The target was an HTH arsR-type domain-containing protein from Hyphomicrobiales.

Target sequence: MTSQPSSGETSSGPPSPGQDFTGRDITVLAGQARKASDVLKALSHETRLLILWLLSENEKSVSELEELLALPQAAVSQQLARLRLDHLVSTRREGRIIHYSITNPEVSAVVTSLYDLLCGTADQES

Starting minibinder sequence: SPLAFLINFLRSLAEAVKKEGMPAEVIQDVKDFTRMLKRAVERRGVPNGEERIRELDEILRILDQ

Folding the sequences together gives this model.
């Protein structure tokens, strides 16, 4: 029993047969434009961008994020709550620790691409 | 290329939000990100940076329509 991969959105082969249906994806893009905008809004917010960037590497707890960001717990928790309400992050409980991760692989790909542009070599082997 | 991926994603998104008449908040979110990306390209000096900046400016013009 394998888990389902898609979380309800996956433009996996957008250029599928192409023109034999709704035209290429205009209706699909419009339906997903709000989701994509929520991602970009988060990426344009300094603290939320940094949180998503750190989570693109691996899941992290609030304590790990406050150490990495040098921010108070309340500030990190507030931003995580906003990301969770927008369905951009998910949680996994391990004992008393809650781990946050990016919900959507497309978000992770965008964030990773942005990280490569902004930092270039942060995790690269020299 | 990671930058080409981002720009193609943004172009498709900009066209979709304009065609569908999305709320101004959504349009502003895409503009804010596009400007942030443009600043990063300008600071970083990436390969083909001038072309990438022109592409990002075109996206901003679409969103300003």
């Amino acid at each position: 029993m394998t888990s389902q991969p898609s979380s309800g959105e996956t433009s996996s082969g957008p250029p599928s047969p192409g023109q034999d249906f709704t035209g290429r994806d205009i209706t699909v893009l419009a339906g997903q434009a709000r989701k994509a905008s929520d991602v970009l809004k988060a990426l344009s917010h300094e603290t939320r961008l940094l949180i998503l960037w750190l989570l693109s590497e691996n899941e992290k707890s609030v304590s790990e994020l406050e150490e990495l960001l040098a921010l108070p717990q309340a500030a990190v928790s507030q931003q995580l709550a906003r990301l969770r309400l927008d369905h951009l992050v998910s949680t996994r409980r391990e004992g008393r620790i809650i781990h946050y991760s990016i919900t959507n692989p497309e978000v992770s790909a965008v964030v990773t691409s942005l990280y490569d542009l902004l930092c270039g070599t942060a995790d690269q082997e020299s | 290329s990671p930058l080409a991926f981002l720009i193609n994603f943004l172009r498709s998104l900009a066209e979709a939000v304009k065609k569908e008449g999305m709320p101004a908040e959504v349009i502003q979110d895409v503009k804010d990100f596009t400007r942030m990306l443009k600043r990063a390209v300008e600071r970083r000096g990436v390969p083909n940076g001038e072309e990438r900046i022109r592409e990002l400016d075109e996206i901003l013009r679409i969103l300003d329509q």

All structures were modeled, and the effects on binding are estimates that have not been tested by experiment.

## Candidate 1

The binder mutation F33A was predicted to impair binding and was not retained. From helix 2, F33 had rested against target L40, L43 and L114, whereas the alanine variant could not be placed reliably. A methyl group probably left too much of this hydrophobic patch uncovered.

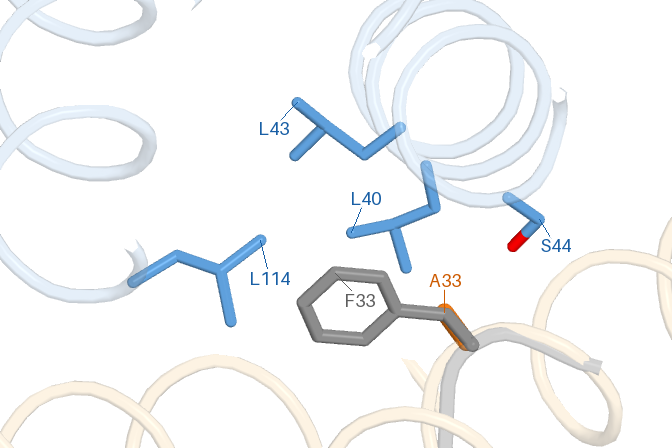
F33A (old side chain gray, new orange), overlaid on the earlier pose, with target L40, L43, S44 and L114 in blue. Only one of the repeated predictions is pictured each time, with dashes for its possible hydrogen bonds; some don't hold up in repeat predictions, and the text doesn't count them.

## Candidate 2

P23Y/F33I was expected to reduce affinity, and the starting sequence remained the working design. Binder loop residue P23 had only grazed target R34, while F33 covered the three target leucines. The variant's binding mode was uncertain. Branched isoleucine may have been a poor substitute for a flat ring, although P23Y could also have contributed.

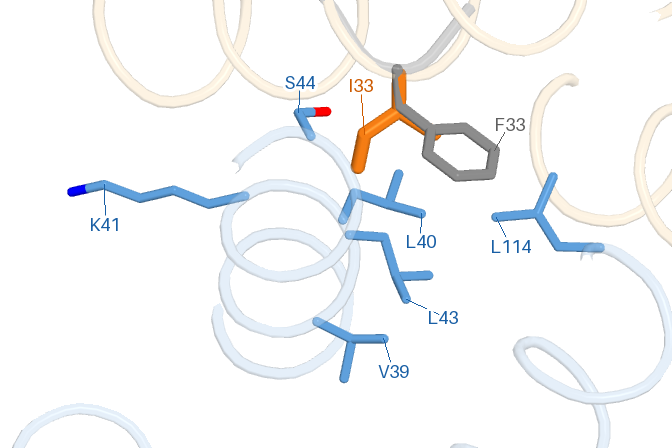
F33I, overlaid on the earlier pose, near target L40, L43 and L114.

## Candidate 3

D29E left predicted affinity essentially unchanged and was not adopted. Both side chains lay against target K41 from binder helix 2, so lengthening the acid by one methylene brought no new interaction.

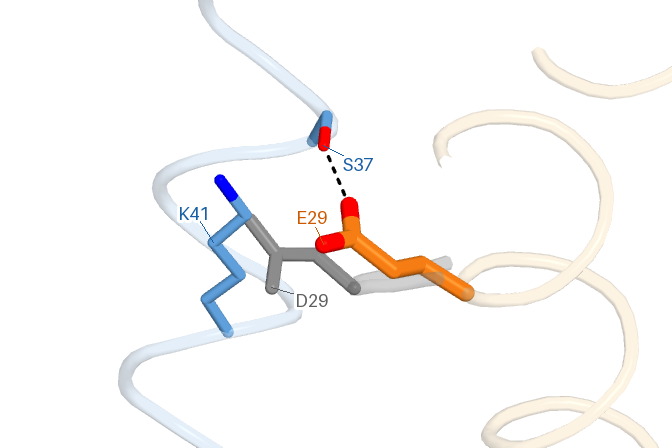
D29E beside target S37 and K41.

## Candidate 4

P2Q/L37F was predicted to impair binding and was discarded. Binder P2, at the start of helix 1, had contacted target S113, and binder L37 in helix 2 had brushed target L114 and L117. No dependable pose emerged, leaving it unclear whether the loss of the rigid proline or the added aromatic bulk mattered more.

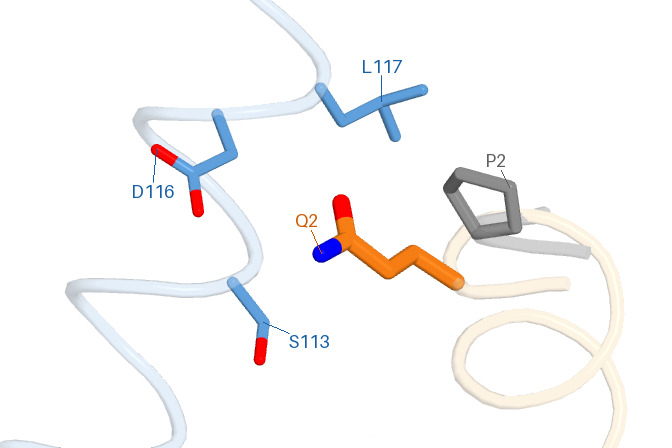
P2Q near target S113, D116 and L117.

## Candidate 5

D29N was expected to enhance affinity and gave a new working design. Asparagine kept the contact with target K41 and also packed against and hydrogen-bonded to target S37. The backbone of binder V26 gained a hydrogen bond to the same serine, while binder F5 lost contact with target V110. An amide can both donate and accept hydrogen bonds, which may have suited this site better than either acid.

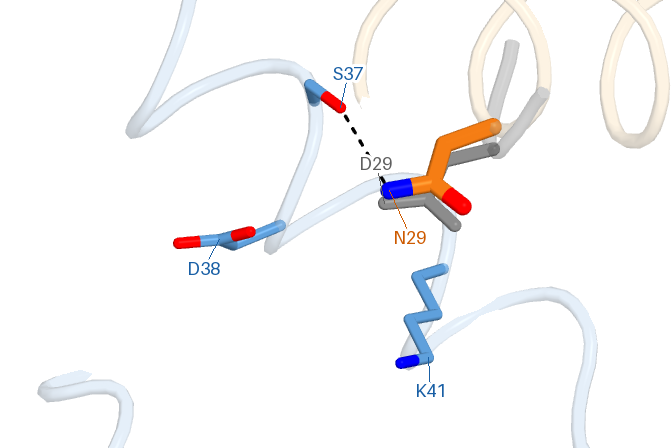
D29N with target S37, D38 and K41.

## Candidate 6

L10M/S12F, in binder helix 1, was expected to reduce affinity and was set aside. Methionine lay more fully against target L40 than leucine had, and binder V26 reached target R34. Neither residue at position 12 engaged the target consistently. These contacts did not explain the outcome.

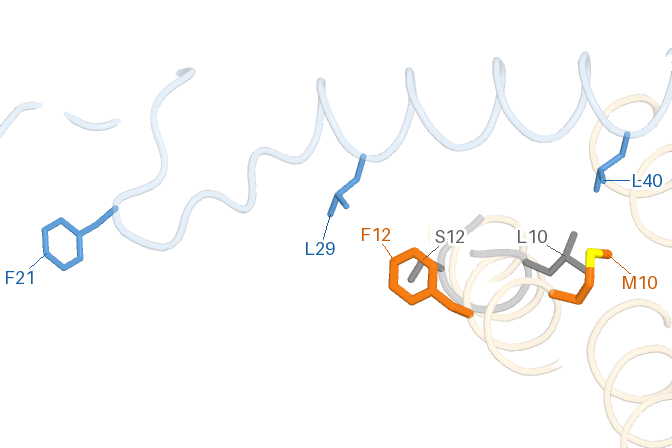
L10M and S12F with target F21, L29 and L40.

## Candidate 7

Predicted binding was about the same with L3V, so the working design kept its leucine. Either side chain met target L117 from helix 1, suggesting that a smaller aliphatic group sufficed. New contacts of binder P2 with target D116, and binder F5 with target A109 and V110, brought no evident benefit.

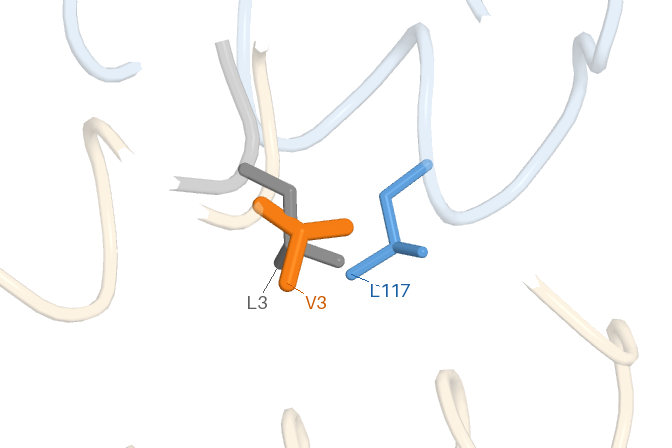
L3V beside target L117, with the old binder overlaid on the new pose.

## Candidate 8

F33Y/R44M was predicted to impair binding severely and was rejected. Binder F33 had occupied the leucine patch, and binder R44 in helix 2 had hydrogen-bonded to the backbone of target L117 and G120. The variant's placement was unreliable. Tyrosine brought a hydroxyl to a nonpolar site and methionine lacked arginine's hydrogen-bond donors, so either mutation could have been costly.

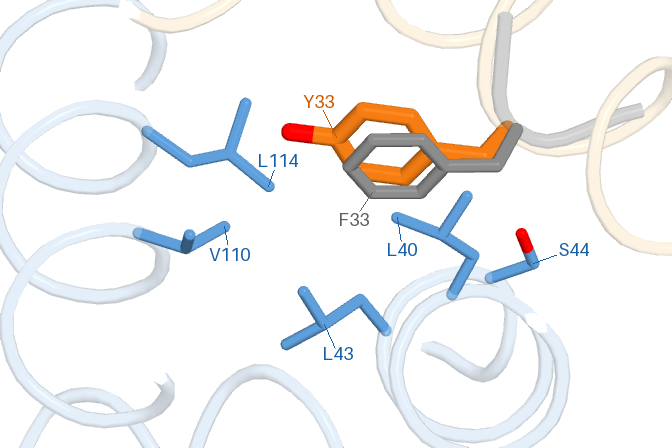
F33Y with target L40, L43, V110 and L114.

## Candidate 9

V30F/P47R was expected to reduce affinity and was not carried forward. In binder helix 2, V30 had contacted target L40, and phenylalanine extended this to target A36 and S37. Binder loop residue P47 had lightly touched target D123, whereas arginine found no stable partner. The ring may have crowded the helices, but its effect was not isolated.

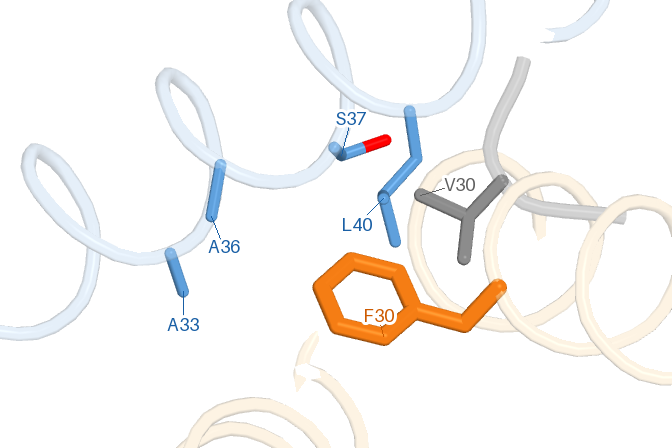
V30F against target A33, A36, S37 and L40.

## Candidate 10

S12E/L13V was predicted to improve binding, and both mutations entered the working design. Binder position 12 remained without a consistent partner. L13 had contacted target A33, A36 and L40, while valine retained only A36. Elsewhere in helix 1, binder F5, L6 and F9 gained contacts with target V110, S113 and L40, respectively. The smaller residue may have let the helix settle more favorably, though glutamate's greater helix propensity could also have helped.

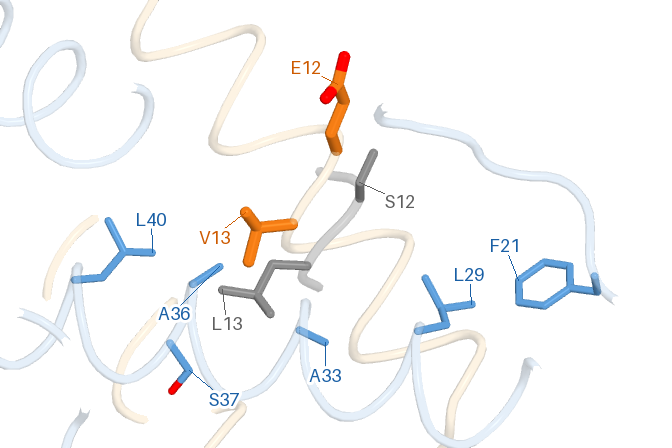
S12E and L13V near target L29, A33, A36 and L40.

## Candidate 11

M22I/L37Y was predicted to impair binding and was dropped. In the binder loop, isoleucine met target A30 in place of methionine's partners, A33 and R34. Tyrosine, like leucine, contacted target L117. Binder L3, F9 and A40 gained contacts, but binder L6 lost target S113 and binder M36 lost target L114, suggesting an unfavorable repacking.

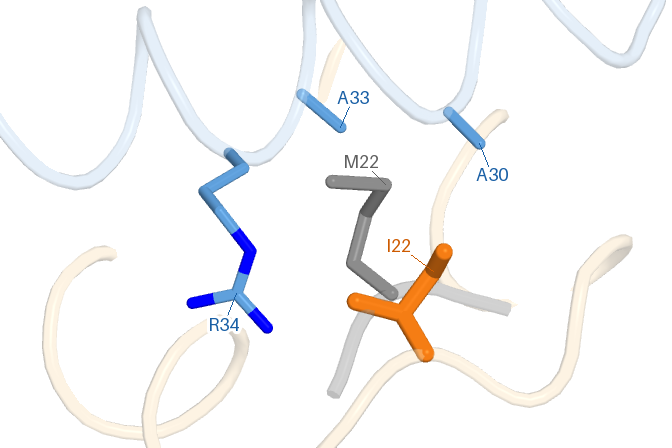
M22I with target A30, A33 and R34.

## Candidate 12

D32K/F33W was expected to reduce affinity sharply, and neither mutation was kept. Lysine lost the marginal contact of binder D32 with target S44. Tryptophan still reached target L40 and L114 but not L43. Binder M36 lost target L114, and binder N29 stopped packing against target S37, although it gained a bond to that residue's backbone. The larger indole may have displaced its neighbors, but the charge reversal could not be excluded as a cause.

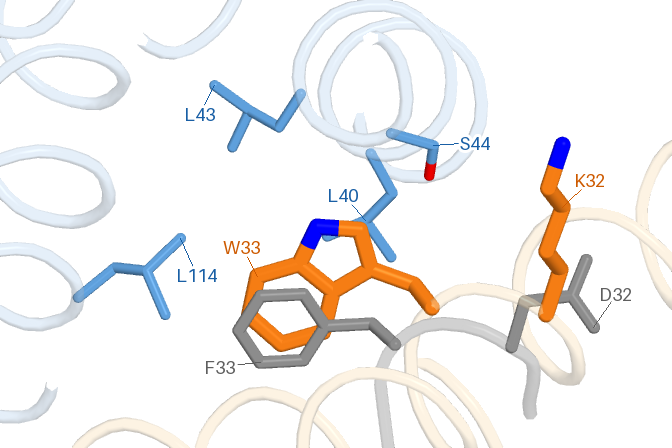
D32K and F33W with target L40, L43, S44 and L114.

## Candidate 13

R44K/E51R was expected to enhance affinity and became the working design. In the preceding design, binder R44 had hydrogen-bonded to the backbone of target L117 and L118 and packed against L117. Lysine preserved these interactions and also lay against L118. Its amine plausibly suited the exposed carbonyls at the end of the target helix. Binder position 51, in helix 3, had no lasting target contact in either form, although an indirect effect remained possible.

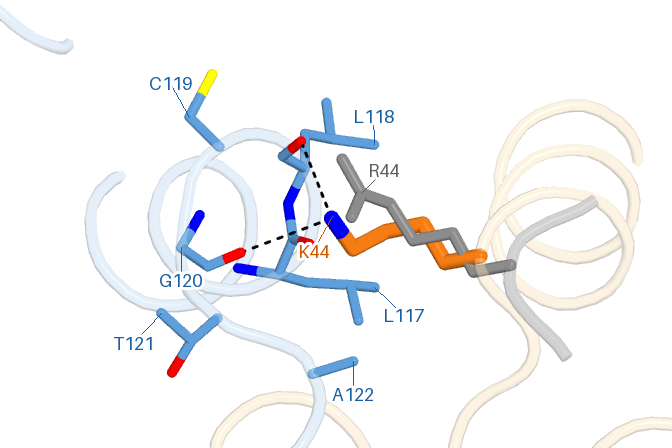
R44K beside target L117, L118, C119 and G120.

## Candidate 14

F9Q/V26S was predicted to impair binding markedly and was discarded. Binder F9 had contacted target L40 and V110, whereas glutamine held no steady contact. Serine kept the backbone hydrogen bond of binder V26 to target S37 but lost its packing. The binder shifted, gaining a salt bridge from its E25 to target K41 while its P2 and F5 lost contacts. The loss of nonpolar surface probably outweighed the new ion pair.

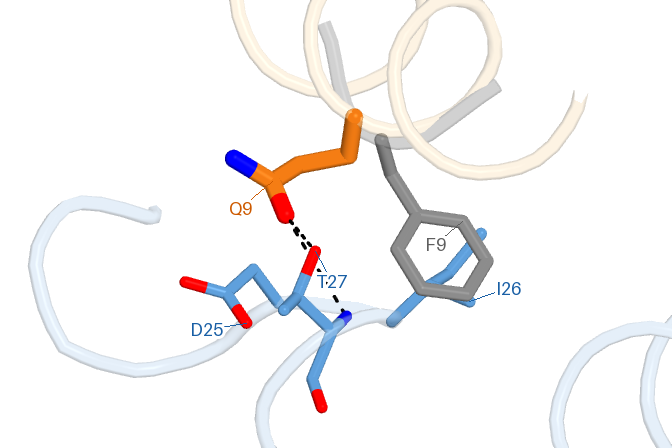
F9Q near target D25, I26 and T27, with the old binder overlaid on the new pose.

## Candidate 15

I27P/G49A was predicted to improve binding, and the working design acquired both mutations. Neither binder position engaged the target steadily before or afterward, so contacts offered no explanation. Proline near the start of helix 2 and alanine replacing a flexible glycine in helix 3 might have stiffened the binder.

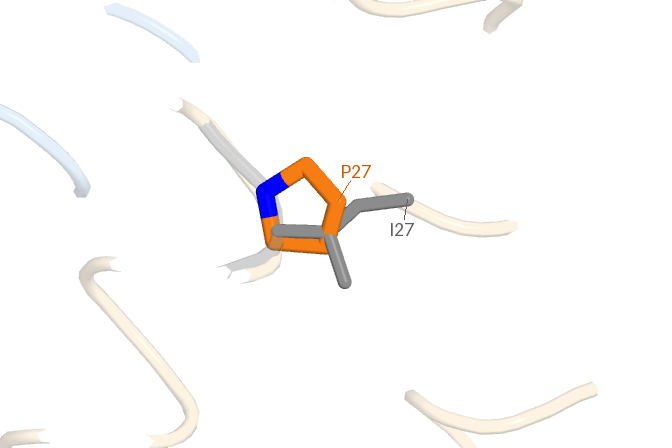
I27P, with no target residue close enough to be drawn.

## Candidate 16

V26H was expected to reduce affinity substantially and was not retained. Histidine kept valine's packing and backbone bond with target S37, added another hydrogen bond to it and reached target R34. However, the pose shifted: binder F5 lost target V110 and S113, and binder L6 lost S113. The bulkier ring apparently gained local interactions at the expense of helix 1.

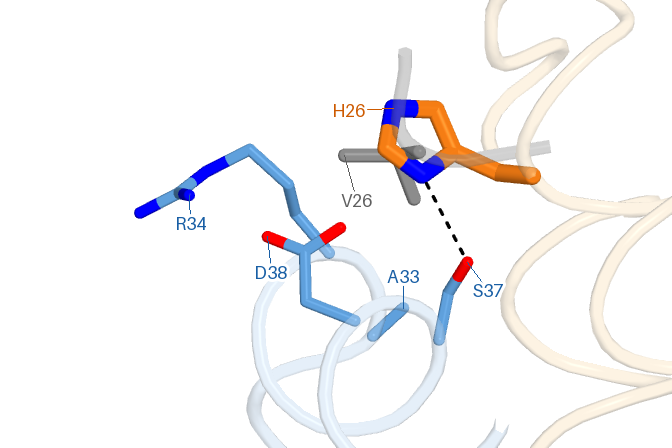
V26H with target A33, R34, S37 and D38.

## Candidate 17

E12V/V17M was predicted to impair binding strongly and was set aside. In binder helix 1, E12 had skimmed target T27 and A30, and V17 had skimmed target A33. The new valine and methionine packed more fully against A30 and A33, respectively. These closer contacts did not account for the result.

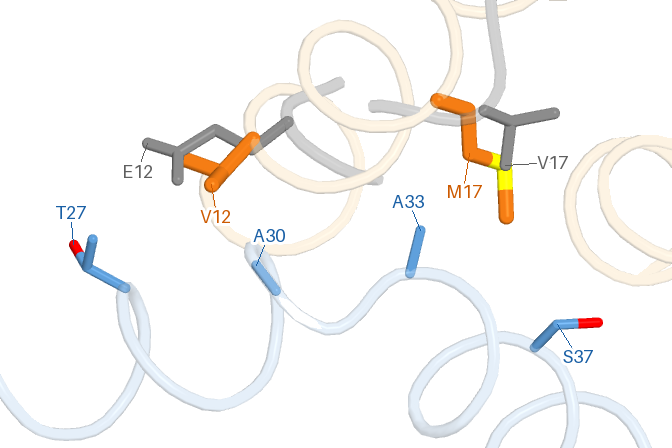
E12V and V17M with target T27, A30, A33 and S37.

## Candidate 18

L3Q/N29Y was expected to reduce affinity greatly and was rejected. Glutamine still met target L117 but lost the packing and backbone bond of binder L3 with target D123. Tyrosine hydrogen-bonded to target K41 but gave up asparagine's interactions with target S37, and binder V26 and V30 also lost interactions with that serine. Disruption around S37 was a likely cause, though L3Q may have added to it.

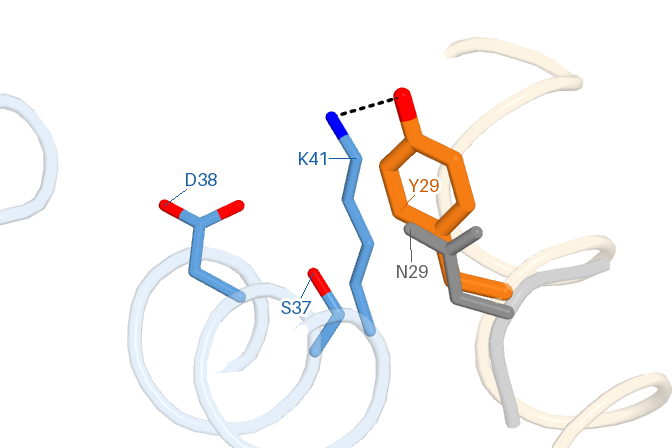
N29Y with target S37, D38 and K41.

## Candidate 19

E12G/V13D was predicted to impair binding severely, leaving the working design unchanged. Binder E12 had lain at the edge of the interface and V13 against target A30 and A36, but the variant had no well-defined pose. A charge facing these alanines, glycine's weakening of helix 1, or both could have been responsible.

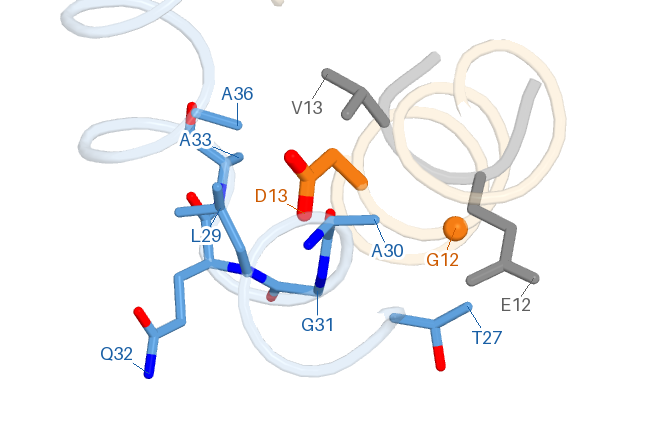
E12G and V13D, overlaid on the earlier pose, near target T27, A30, A33 and A36.

## Final design

The best design was candidate 15, which carried S12E/L13V/I27P/D29N/R44K/G49A/E51R. It was predicted to bind far better than the starting sequence, and its interface was modeled with confidence.

Final sequence: SPLAFLINFLREVAEAVKKEGMPAEVPQNVKDFTRMLKRAVERKGVPNAERRIRELDEILRILDQ

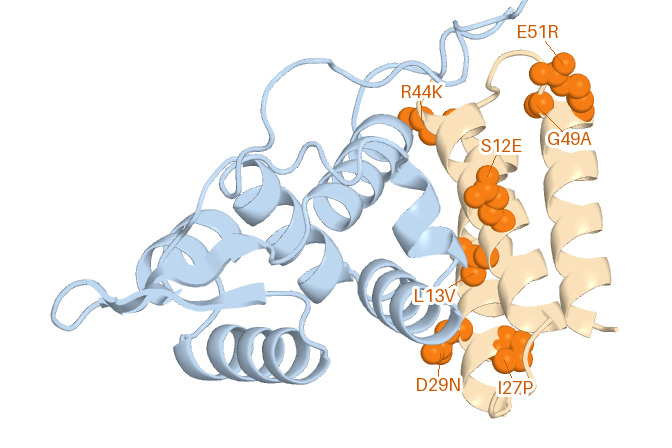
The final complex, with the target pale blue, the binder pale orange and side chains that differ from the start as orange spheres.

## What the predictions favored

The predictions favored a closely fitted hydrophobic core. Binder F33 covered target L40, L43 and L114, and every candidate replacing it fared worse, although only alanine was tested alone. Binder F5, L6, F9, L10, V30 and M36 extended this nonpolar surface across target L40, V110 and L114. Compact valines suited binder position 13, facing target A30 and A36, and position 26, facing target S37.

Polar groups were favored at specific sites around that core. The clearest was asparagine at binder position 29, hydrogen-bonded to target S37. Lysine at binder position 44 supplied a donor to the backbone of target L117 and L118. The final model also held salt bridges from binder E25 to target K41 and from binder R52 to target E125, neither tested directly.

The results argued against added bulk at binder position 26 and, less certainly because the mutations were paired, at positions 30, 33 and 37. With the same caveat, they disfavored polar or charged residues at positions 9 and 13. Extra local contacts often accompanied weaker predicted binding, so the fit of both binder helices together appeared to be the better guide.